The target is the acid stress-induced BolA-like protein IbaG/YrbA from Permianibacter.

Target sequence: MAISVEALQQRVQQAFPGDSVNATGDGYHFQLTVVSERFDGLRTVQRQQKVYAIVNDWIANGELHALTMKTLTPSEAAS

Starting antibody Fv, numbered sequentially along each chain: VH: QVQLKESGPGLVAPSQSLSITCTVSGFSLTSSHIHWVRQPPGKGLEWLGVIYAGGNTAYNSALMSRVSISKDNSKSQVFLKMKSLQTDDTAMYYCARVKVVVGPGFIKKFYWGQGTSVTVSS VL: QAVVTQESALTTSPGETVTLTCRSSTGAAKALKYANWVQEKPDHLFTGLIGGASNRVPGVPARFSGSLIGDKAALTITGAQTEDEAIYFCALDIGGEWVFGGGTKLTVL

Predicted starting complex, target first:
Amino acid sequence: MAISVEALQQRVQQAFPGDSVNATGDGYHFQLTVVSERFDGLRTVQRQQKVYAIVNDWIANGELHALTMKTLTPSEAAS
Amino acid sequence: QVQLKESGPGLVAPSQSLSITCTVSGFSLTSSHIHWVRQPPGKGLEWLGVIYAGGNTAYNSALMSRVSISKDNSKSQVFLKMKSLQTDDTAMYYCARVKVVVGPGFIKKFYWGQGTSVTVSS
Amino acid sequence: QAVVTQESALTTSPGETVTLTCRSSTGAAKALKYANWVQEKPDHLFTGLIGGASNRVPGVPARFSGSLIGDKAALTITGAQTEDEAIYFCALDIGGEWVFGGGTKLTVL
Repeated sequence: MAISVEALQQRVQQAFPGDSVNATGDGYHFQLTVVSERFDGLRTVQRQQKVYAIVNDWIANGELHALTMKTLTPSEAAS
Repeated sequence: QVQLKESGPGLVAPSQSLSITCTVSGFSLTSSHIHWVRQPPGKGLEWLGVIYAGGNTAYNSALMSRVSISKDNSKSQVFLKMKSLQTDDTAMYYCARVKVVVGPGFIKKFYWGQGTSVTVSS
Repeated sequence: QAVVTQESALTTSPGETVTLTCRSSTGAAKALKYANWVQEKPDHLFTGLIGGASNRVPGVPARFSGSLIGDKAALTITGAQTEDEAIYFCALDIGGEWVFGGGTKLTVL
């Protein structure tokens, strides 16, 4: 029933091709960092909503219980 | 306005089964998880299980052979069933909505029903 | 099975700041980052206060705050009021199962 870190990493990476994606976790609680130019001009909540939309089915099915995320532009990540 | 109301039998004989219905309003069961929790008299809270928005369930491992949760999304109802009740199953039984909120972290917020009393006695 | 530990009782006075704590015996530190705090008032009136360790449920007064302090989740009431006299439960998601602490009885005198 729980997802793996590898599954999370792969799905988010597919949605952010060419971008830096790093996932860690214990099978229920996960940490995710996404660095993408697609976040430029978006408020933090909007960025988070884009990422949540990618994994919403896992949230609805109880396979993803908690997700902490950093959603950065490349400029923000270089600072 | 989010509301949850539990309705149960009140009194159950030992070895019999319990059925409790949680009727919800102000939100859709397809967008929230519903948890069941009980509180024995003078004691703390014990989690019984959850039915997720998508319909999957998970249970307290100590109780999972006796507990079943199901729902009817169109009727806005969630059902708790327990079998083989004993006197130590006497408790207040609650359903609670857990909303997952997008934010700086994954946030779970509980919205509680008023509870229904179940006494297991011969 | 995991045990979630809280103070059994605390006493404070109106206007004072009080902090309640929550920890797990299994070292499930990541679960503390998502701790939930629930208030029980007479007569079995349960109200969610905090989710995700620090995020207030809508309608919860600003005097309630959640944080992490060392290896514990903490609920702080800044400027306690007599109406805050209640039992406070911590809930953690440990391995897909929710585990409640024993509850802290807060007395406000």

The structures and binding effects that follow, however plausible, are computed predictions rather than measurements.

## Design 1: VH 54 and VL 34

We begin with VH Gly54→Asn/VL Tyr34→Arg. The glycine makes a backbone hydrogen bond with target Ala60, and the tyrosine rests against target His29 and Ala66. The pair is flagged as probably looser in predicted binding than the starting design, which remains our template. The model cannot place the variant reliably, and neither substitution can be singled out.

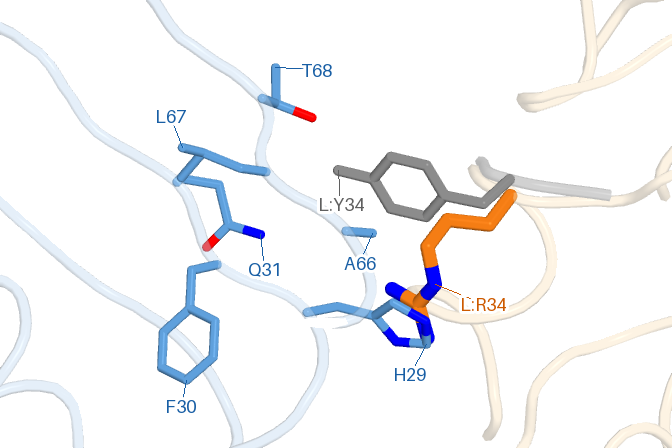
VL Tyr34→Arg overlaid on the template's pose near target His29 and Ala66, with the old side chain gray, the new one orange and target residues blue. The close-ups each come from a single predicted structure, whose polar contacts are dashed; the text follows the consensus of the predictions, so the two can differ.

## Design 2: VH 53

VH Ala53→Arg changes a CDR-H2 residue that touches target Ala60 and bonds to its backbone. The computed verdict is stabilizing for binding, and this becomes the template. Arginine still touches Ala60 and hydrogen-bonds to target Asn56, while VH Phe106 gains contact with target Leu64. The longer side chain probably helps by reaching a polar partner on this helix.

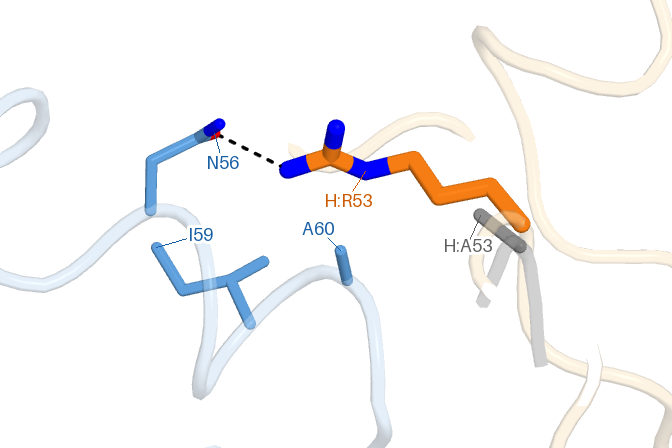
VH Ala53→Arg beside target Asn56, Ile59 and Ala60.

## Design 3: VH 103 and VL 93

In VH Gly103→Ile/VL Asp93→Leu, we replace a CDR-H3 glycine whose backbone bonds to target Tyr52 and a CDR-L3 aspartate that hydrogen-bonds to target His65. According to the model, this likely diminishes binding greatly. No dependable pose emerges. Isoleucine may crowd the loop, and leucine's side chain cannot hydrogen-bond.

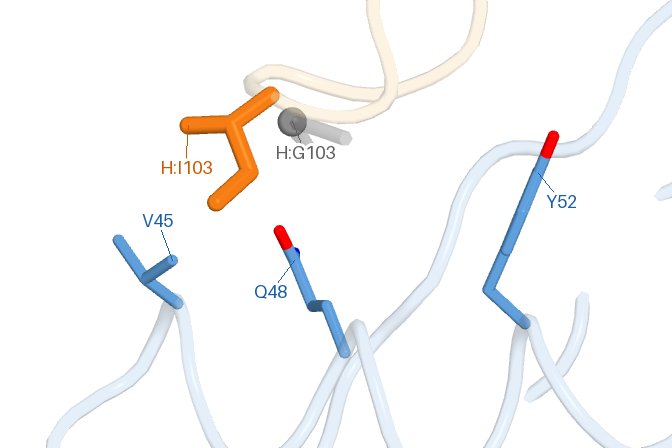
VH Gly103→Ile near target Val45, Gln48 and Tyr52.

## Design 4: VH 102 and VL 93

Next comes VH Val102→Ser/VL Asp93→Ser. The valine lies against target Gln48, Gln49 and Tyr52, and the aspartate engages target His65. Predicted binding is probably far looser than the template's. The pose is uncertain, but serine may be too small to replace either the nonpolar packing or the polar bond.

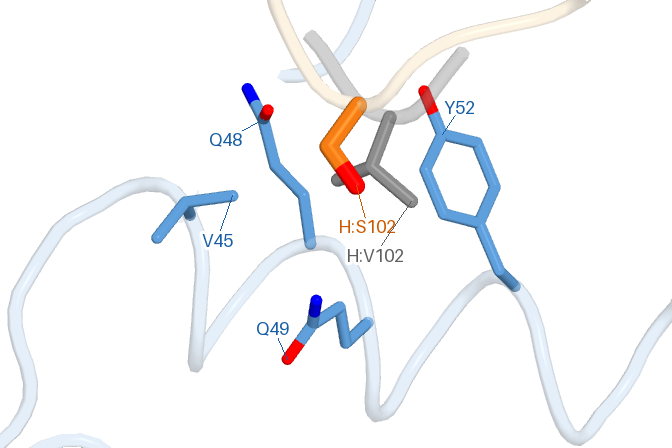
VH Val102→Ser near target Gln48, Gln49 and Tyr52.

## Design 5: VH 33 and VH 100

VH His33→Phe/Val100→Ala alters two neighbors of target Ile59. The valine touches it, while the histidine bonds to its backbone and contacts target Ala60. The change is computed to destabilize binding. Phenylalanine touches Ile59 without the hydrogen bond, and alanine makes no lasting contact. Either loss could be responsible.

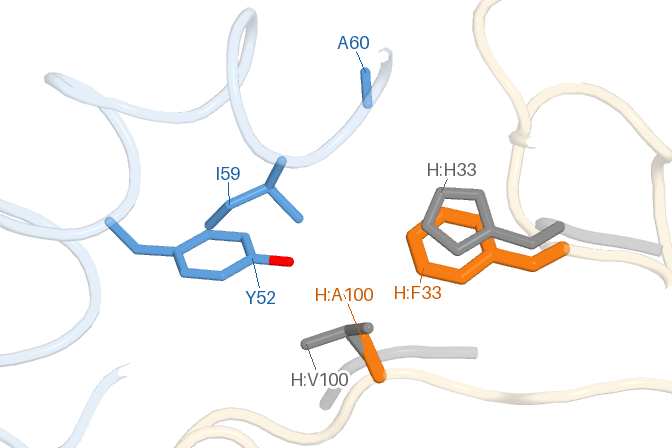
VH His33→Phe/Val100→Ala with target Tyr52, Ile59 and Ala60.

## Design 6: VH 54 and VL 34

VH Gly54→Asp/VL Tyr34→Arg replaces the glycine bonded to target Ala60 and the tyrosine on target His29 and Ala66, which in this template also bonds to target Gln31. The model suggests much weaker binding and offers no reliable pose. As in Design 1, the cause could be a side chain at VH 54, arginine at VL 34, or both.

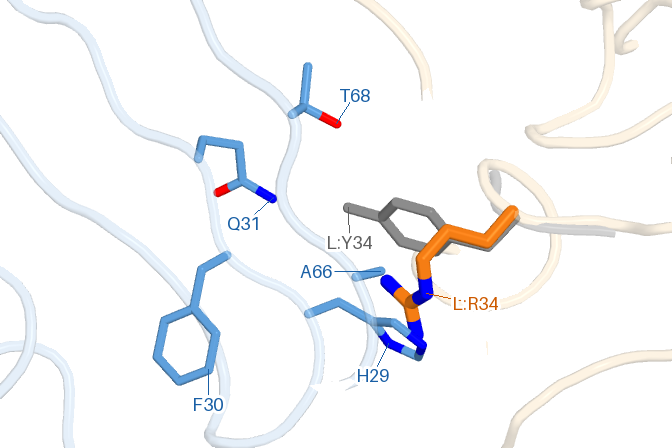
VL Tyr34→Arg overlaid on the template's pose near target His29, Gln31 and Ala66.

## Design 7: VH 53 and VL 28

VH Arg53→Ala/VL Ala28→Thr removes the arginine contacting target Asn56 and Ala60 and changes an alanine with no regular partner. The prediction flags it as probably looser. VH Ala53 only grazes Ala60, and VL Thr28 finds no partner. VL Asp93 gains contact with target His29, but VH Pro104 loses its backbone bond to target Met69. The result fits the arginine's value in Design 2.

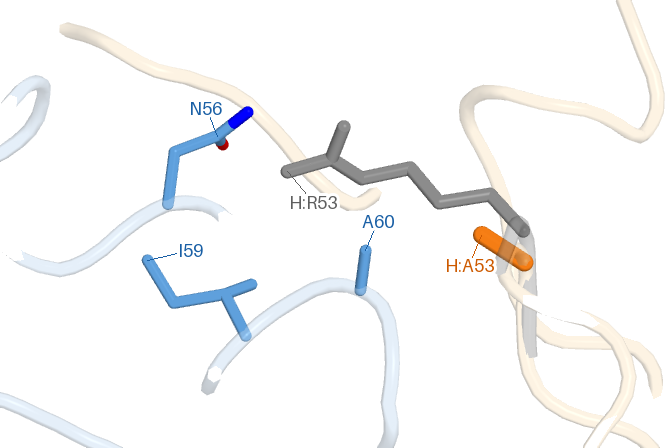
VH Arg53→Ala beside target Asn56, Ile59 and Ala60.

## Design 8: VL 34 and VL 96

In VL Tyr34→Phe/Gly96→Asn, the outgoing tyrosine contacts target His29, Gln31 and Ala66, and the glycine skims target Tyr28 and His65. The computed verdict is neutral for binding, so the template stays. Phenylalanine loses the Gln31 bond but keeps the packing and adds target Thr68. Asparagine just brushes Tyr28, and the VL Gly95 backbone bonds to His65. The ring seems more important than its hydroxyl.

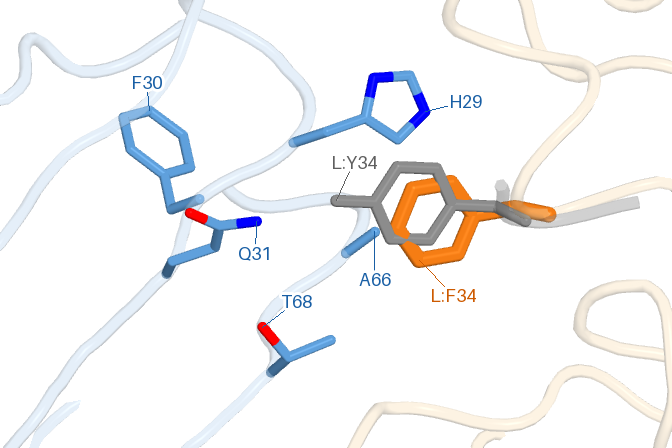
VL Tyr34→Phe with target His29, Gln31, Ala66 and Thr68.

## Design 9: VH 106 and VL 30

Consider VH Phe106→Met/VL Lys30→Thr. The phenylalanine sits among target Tyr52, Ile59 and Leu64 through Leu67, while the lysine hardly reaches target Asp26. By the model's account, the pair likely enhances binding, and it becomes the template.

Methionine keeps that packing and makes backbone bonds to Tyr52 and Leu67, and threonine meets target His29. Elsewhere, VH His33 loses its bond to target Ile59, VH Val100 leaves that residue, and VH Val102 leaves target Gln49. A flexible methionine may seat the loop better, though the threonine could also explain the gain.

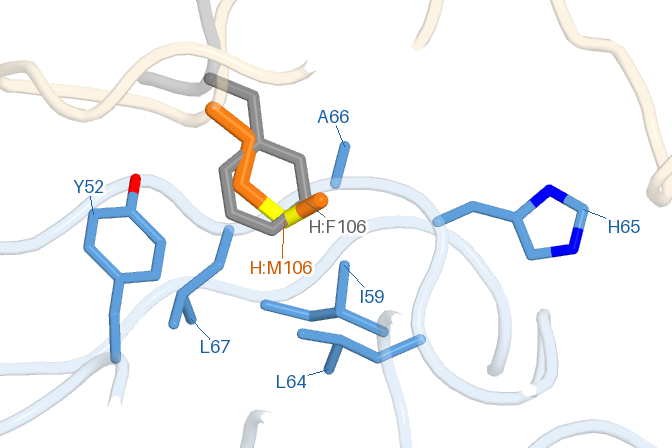
VH Phe106→Met among target Tyr52, Ile59 and Leu64 through Leu67.

## Design 10: VL 31 and VL 95

VL Ala31→Pro/Gly95→Asn replaces an alanine grazing target His29 and a glycine whose backbone bonds to target Tyr28. Predicted binding is probably indistinguishable from that of the template, which we keep. Proline settles against His29 and asparagine against Tyr28, but VL Asp93 loses its bond to target His65. Gains and losses may cancel.

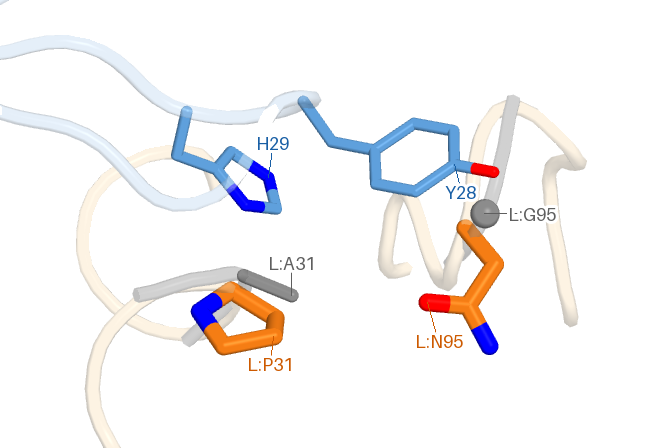
VL Ala31→Pro/Gly95→Asn with target Tyr28 and His29.

## Design 11: VH 105 and VL 96

VH Gly105→Tyr/VL Gly96→Lys replaces two lightly engaged glycines, the first near target Tyr52, Leu67 and Thr68, the second near target Tyr28 and His65. The modelled effect is stabilizing for binding, and both substitutions enter the template. Tyrosine lies against Thr68 and bonds through its backbone to Tyr52, lysine rests on Tyr28, and VH Val102 regains target Gln49. Either new side chain may help by filling unused space.

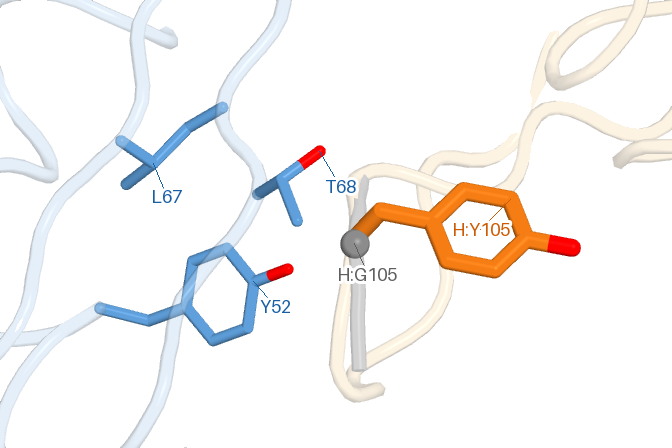
VH Gly105→Tyr beside target Tyr52, Leu67 and Thr68.

## Design 12: VH 101 and VH 106

In VH Val101→Ile/Met106→Tyr, the outgoing valine skims target Tyr52, while the methionine contacts target Tyr52, Ile59 and His65 through Leu67. The model indicates that binding likely falls sharply. Tyrosine retains only His65 and Ala66, and isoleucine has no steady partner. The loop also loses its backbone bonds to Tyr52 and Leu67. Since phenylalanine fits at VH 106, the added hydroxyl is a likelier problem than the ring, although isoleucine may contribute.

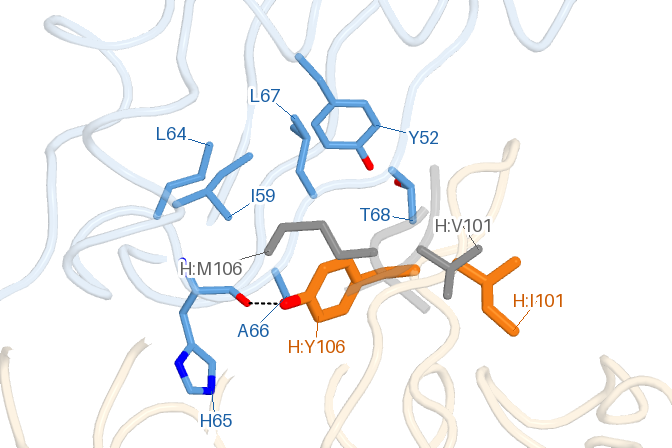
VH Val101→Ile/Met106→Tyr with target Tyr52, Ile59, His65 and Leu67.

## Design 13: VH 56 and VH 104

VH Asn56→Val/Pro104→Leu changes residues bonded to the backbones of target Asn61 and Met69, respectively. It is flagged as probably far looser in the prediction. Valine touches Asn61 without bonding, while leucine keeps the Met69 bond. VL Tyr34 gains a bond to target Leu67, but VH Val102 leaves target Gln48 and Gln49, and VH Tyr105 loses its bond to target Tyr52. Both the missing amide and the loss of proline's rigidity may matter.

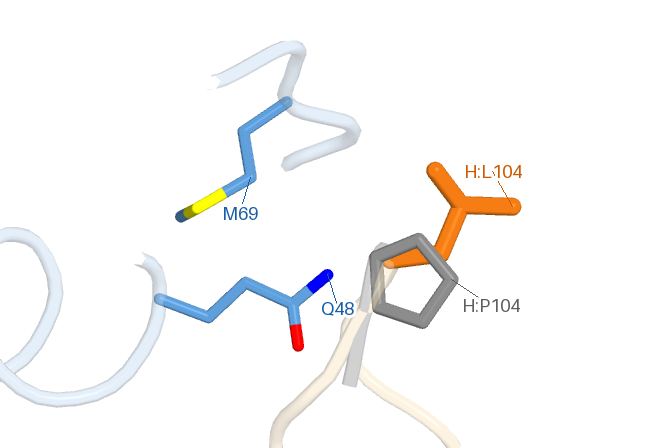
VH Pro104→Leu near target Gln48 and Met69.

## Design 14: VH 52 and VH 56

VH Tyr52→Ser/Asn56→Phe removes a ring lying on target Asn61 and Gly62 and an amide bonded to the Asn61 backbone. The computed verdict is strongly destabilizing for binding. Both replacements touch Asn61, and serine bonds to the backbone of target Ala60, which VH His33 no longer touches. This apparently cannot make up for the lost Gly62 contact and Asn61 bond.

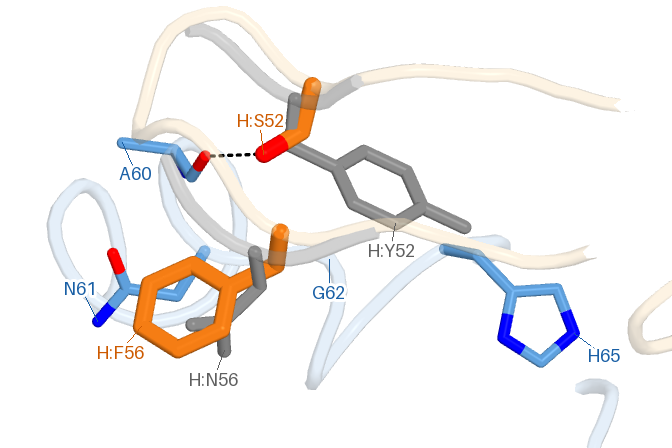
VH Tyr52→Ser/Asn56→Phe with target Ala60, Asn61 and Gly62.

## Design 15: VH 102

VH Val102→Ile enlarges the residue resting on target Gln48, Gln49 and Tyr52. From what the model says, it likely has no effect on binding, and the template keeps valine. Isoleucine contacts Gln49 and Tyr52 but not Gln48, so the extra carbon seems tolerated without benefit.

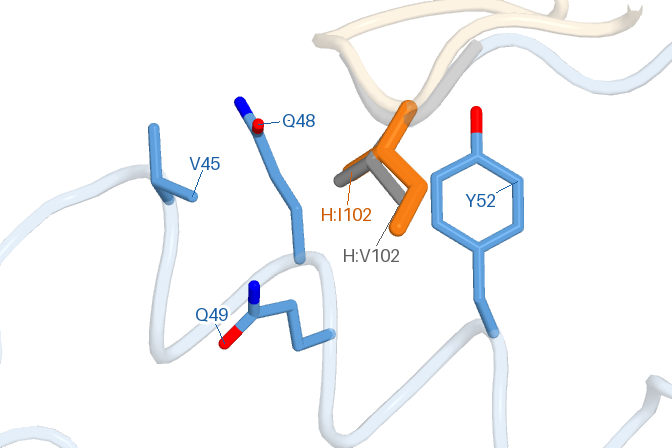
VH Val102→Ile beside target Gln48, Gln49 and Tyr52.

## Design 16: VH 33 and VH 103

VH His33→Ile/Gly103→Val replaces the histidine touching target Ala60 and the glycine bonded to target Tyr52. Binding is predicted to be much looser than the template's. Without a trustworthy pose, contacts cannot explain this, though crowding at VH 103 would fit Design 3.

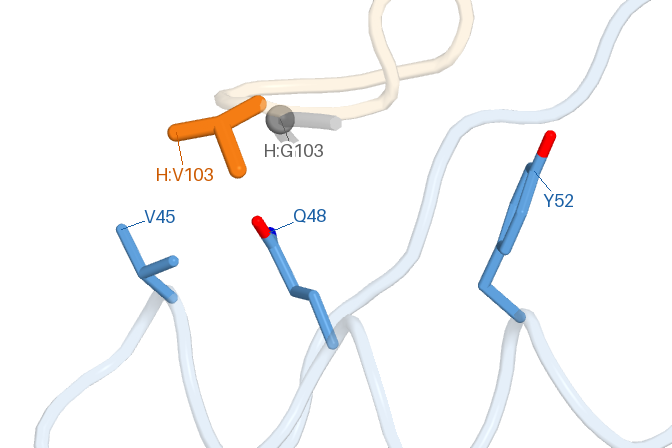
VH Gly103→Val near target Val45, Gln48 and Tyr52.

## Design 17: VH 103 and VL 33

VH Gly103→Val/VL Lys33→His changes residues that hydrogen-bond to target Tyr52 and Thr68, respectively. The change is computed to destabilize binding severely. Valine now touches target Val45, and histidine has no stable contact. VH Val102 leaves target Gln48 and Gln49, and VH Pro104 loses its bond to target Met69. A branched residue at VH 103 probably displaces the loop, although no design changes that position alone.

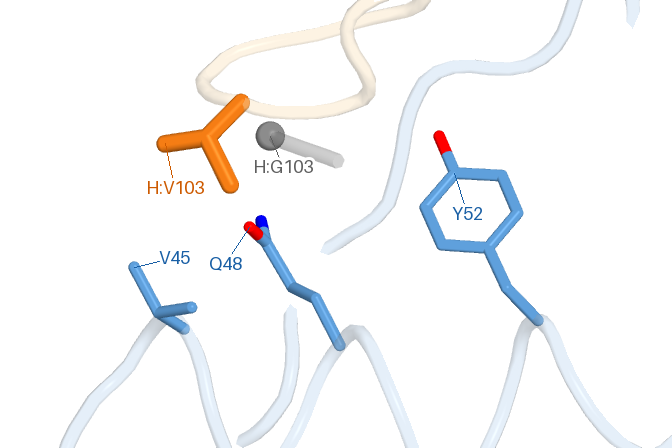
VH Gly103→Val with target Val45, Gln48 and Tyr52.

## What the predictions favor

The best is Design 11, predicted to bind far better than the start and modelled with a confident interface. It carries VH Ala53→Arg/Gly105→Tyr/Phe106→Met and VL Lys30→Thr/Gly96→Lys.

Final sequence: VH: QVQLKESGPGLVAPSQSLSITCTVSGFSLTSSHIHWVRQPPGKGLEWLGVIYRGGNTAYNSALMSRVSISKDNSKSQVFLKMKSLQTDDTAMYYCARVKVVVGPYMIKKFYWGQGTSVTVSS VL: QAVVTQESALTTSPGETVTLTCRSSTGAATALKYANWVQEKPDHLFTGLIGGASNRVPGVPARFSGSLIGDKAALTITGAQTEDEAIYFCALDIGKEWVFGGGTKLTVL

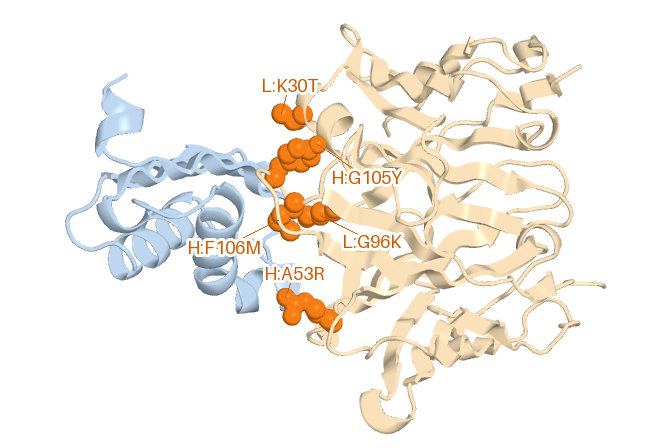
The final complex, with the target pale blue, the binder pale orange and the substituted side chains as orange spheres.

The predictions favor a CDR-H3 that bonds through its backbone to target Tyr52, Leu67 and Met69. That appears to call for valine or isoleucine at VH 102, glycine at 103, proline at 104, tyrosine at 105 and a flexible, nonpolar methionine at 106.

Along target Asn56 to Gly62, they favor the long, hydrogen-bonding VH Arg53, the only gain traced to a single substitution, with VH His33, Tyr52, Gly54 and Asn56 retained. In VL, they favor Thr30 and an aromatic ring at 34 against target His29, Asp93 bonded to target His65, and lysines at 33 and 96 reaching target Thr68 and Tyr28.

The predictions argue against branched side chains at VH 103, tyrosine at VH 106, serine at VH 102, arginine at VL 34, and nonpolar replacements for hydrogen-bonding side chains at VH 33, VH 56 and VL 93. Each of these cautions is inferred from paired substitutions.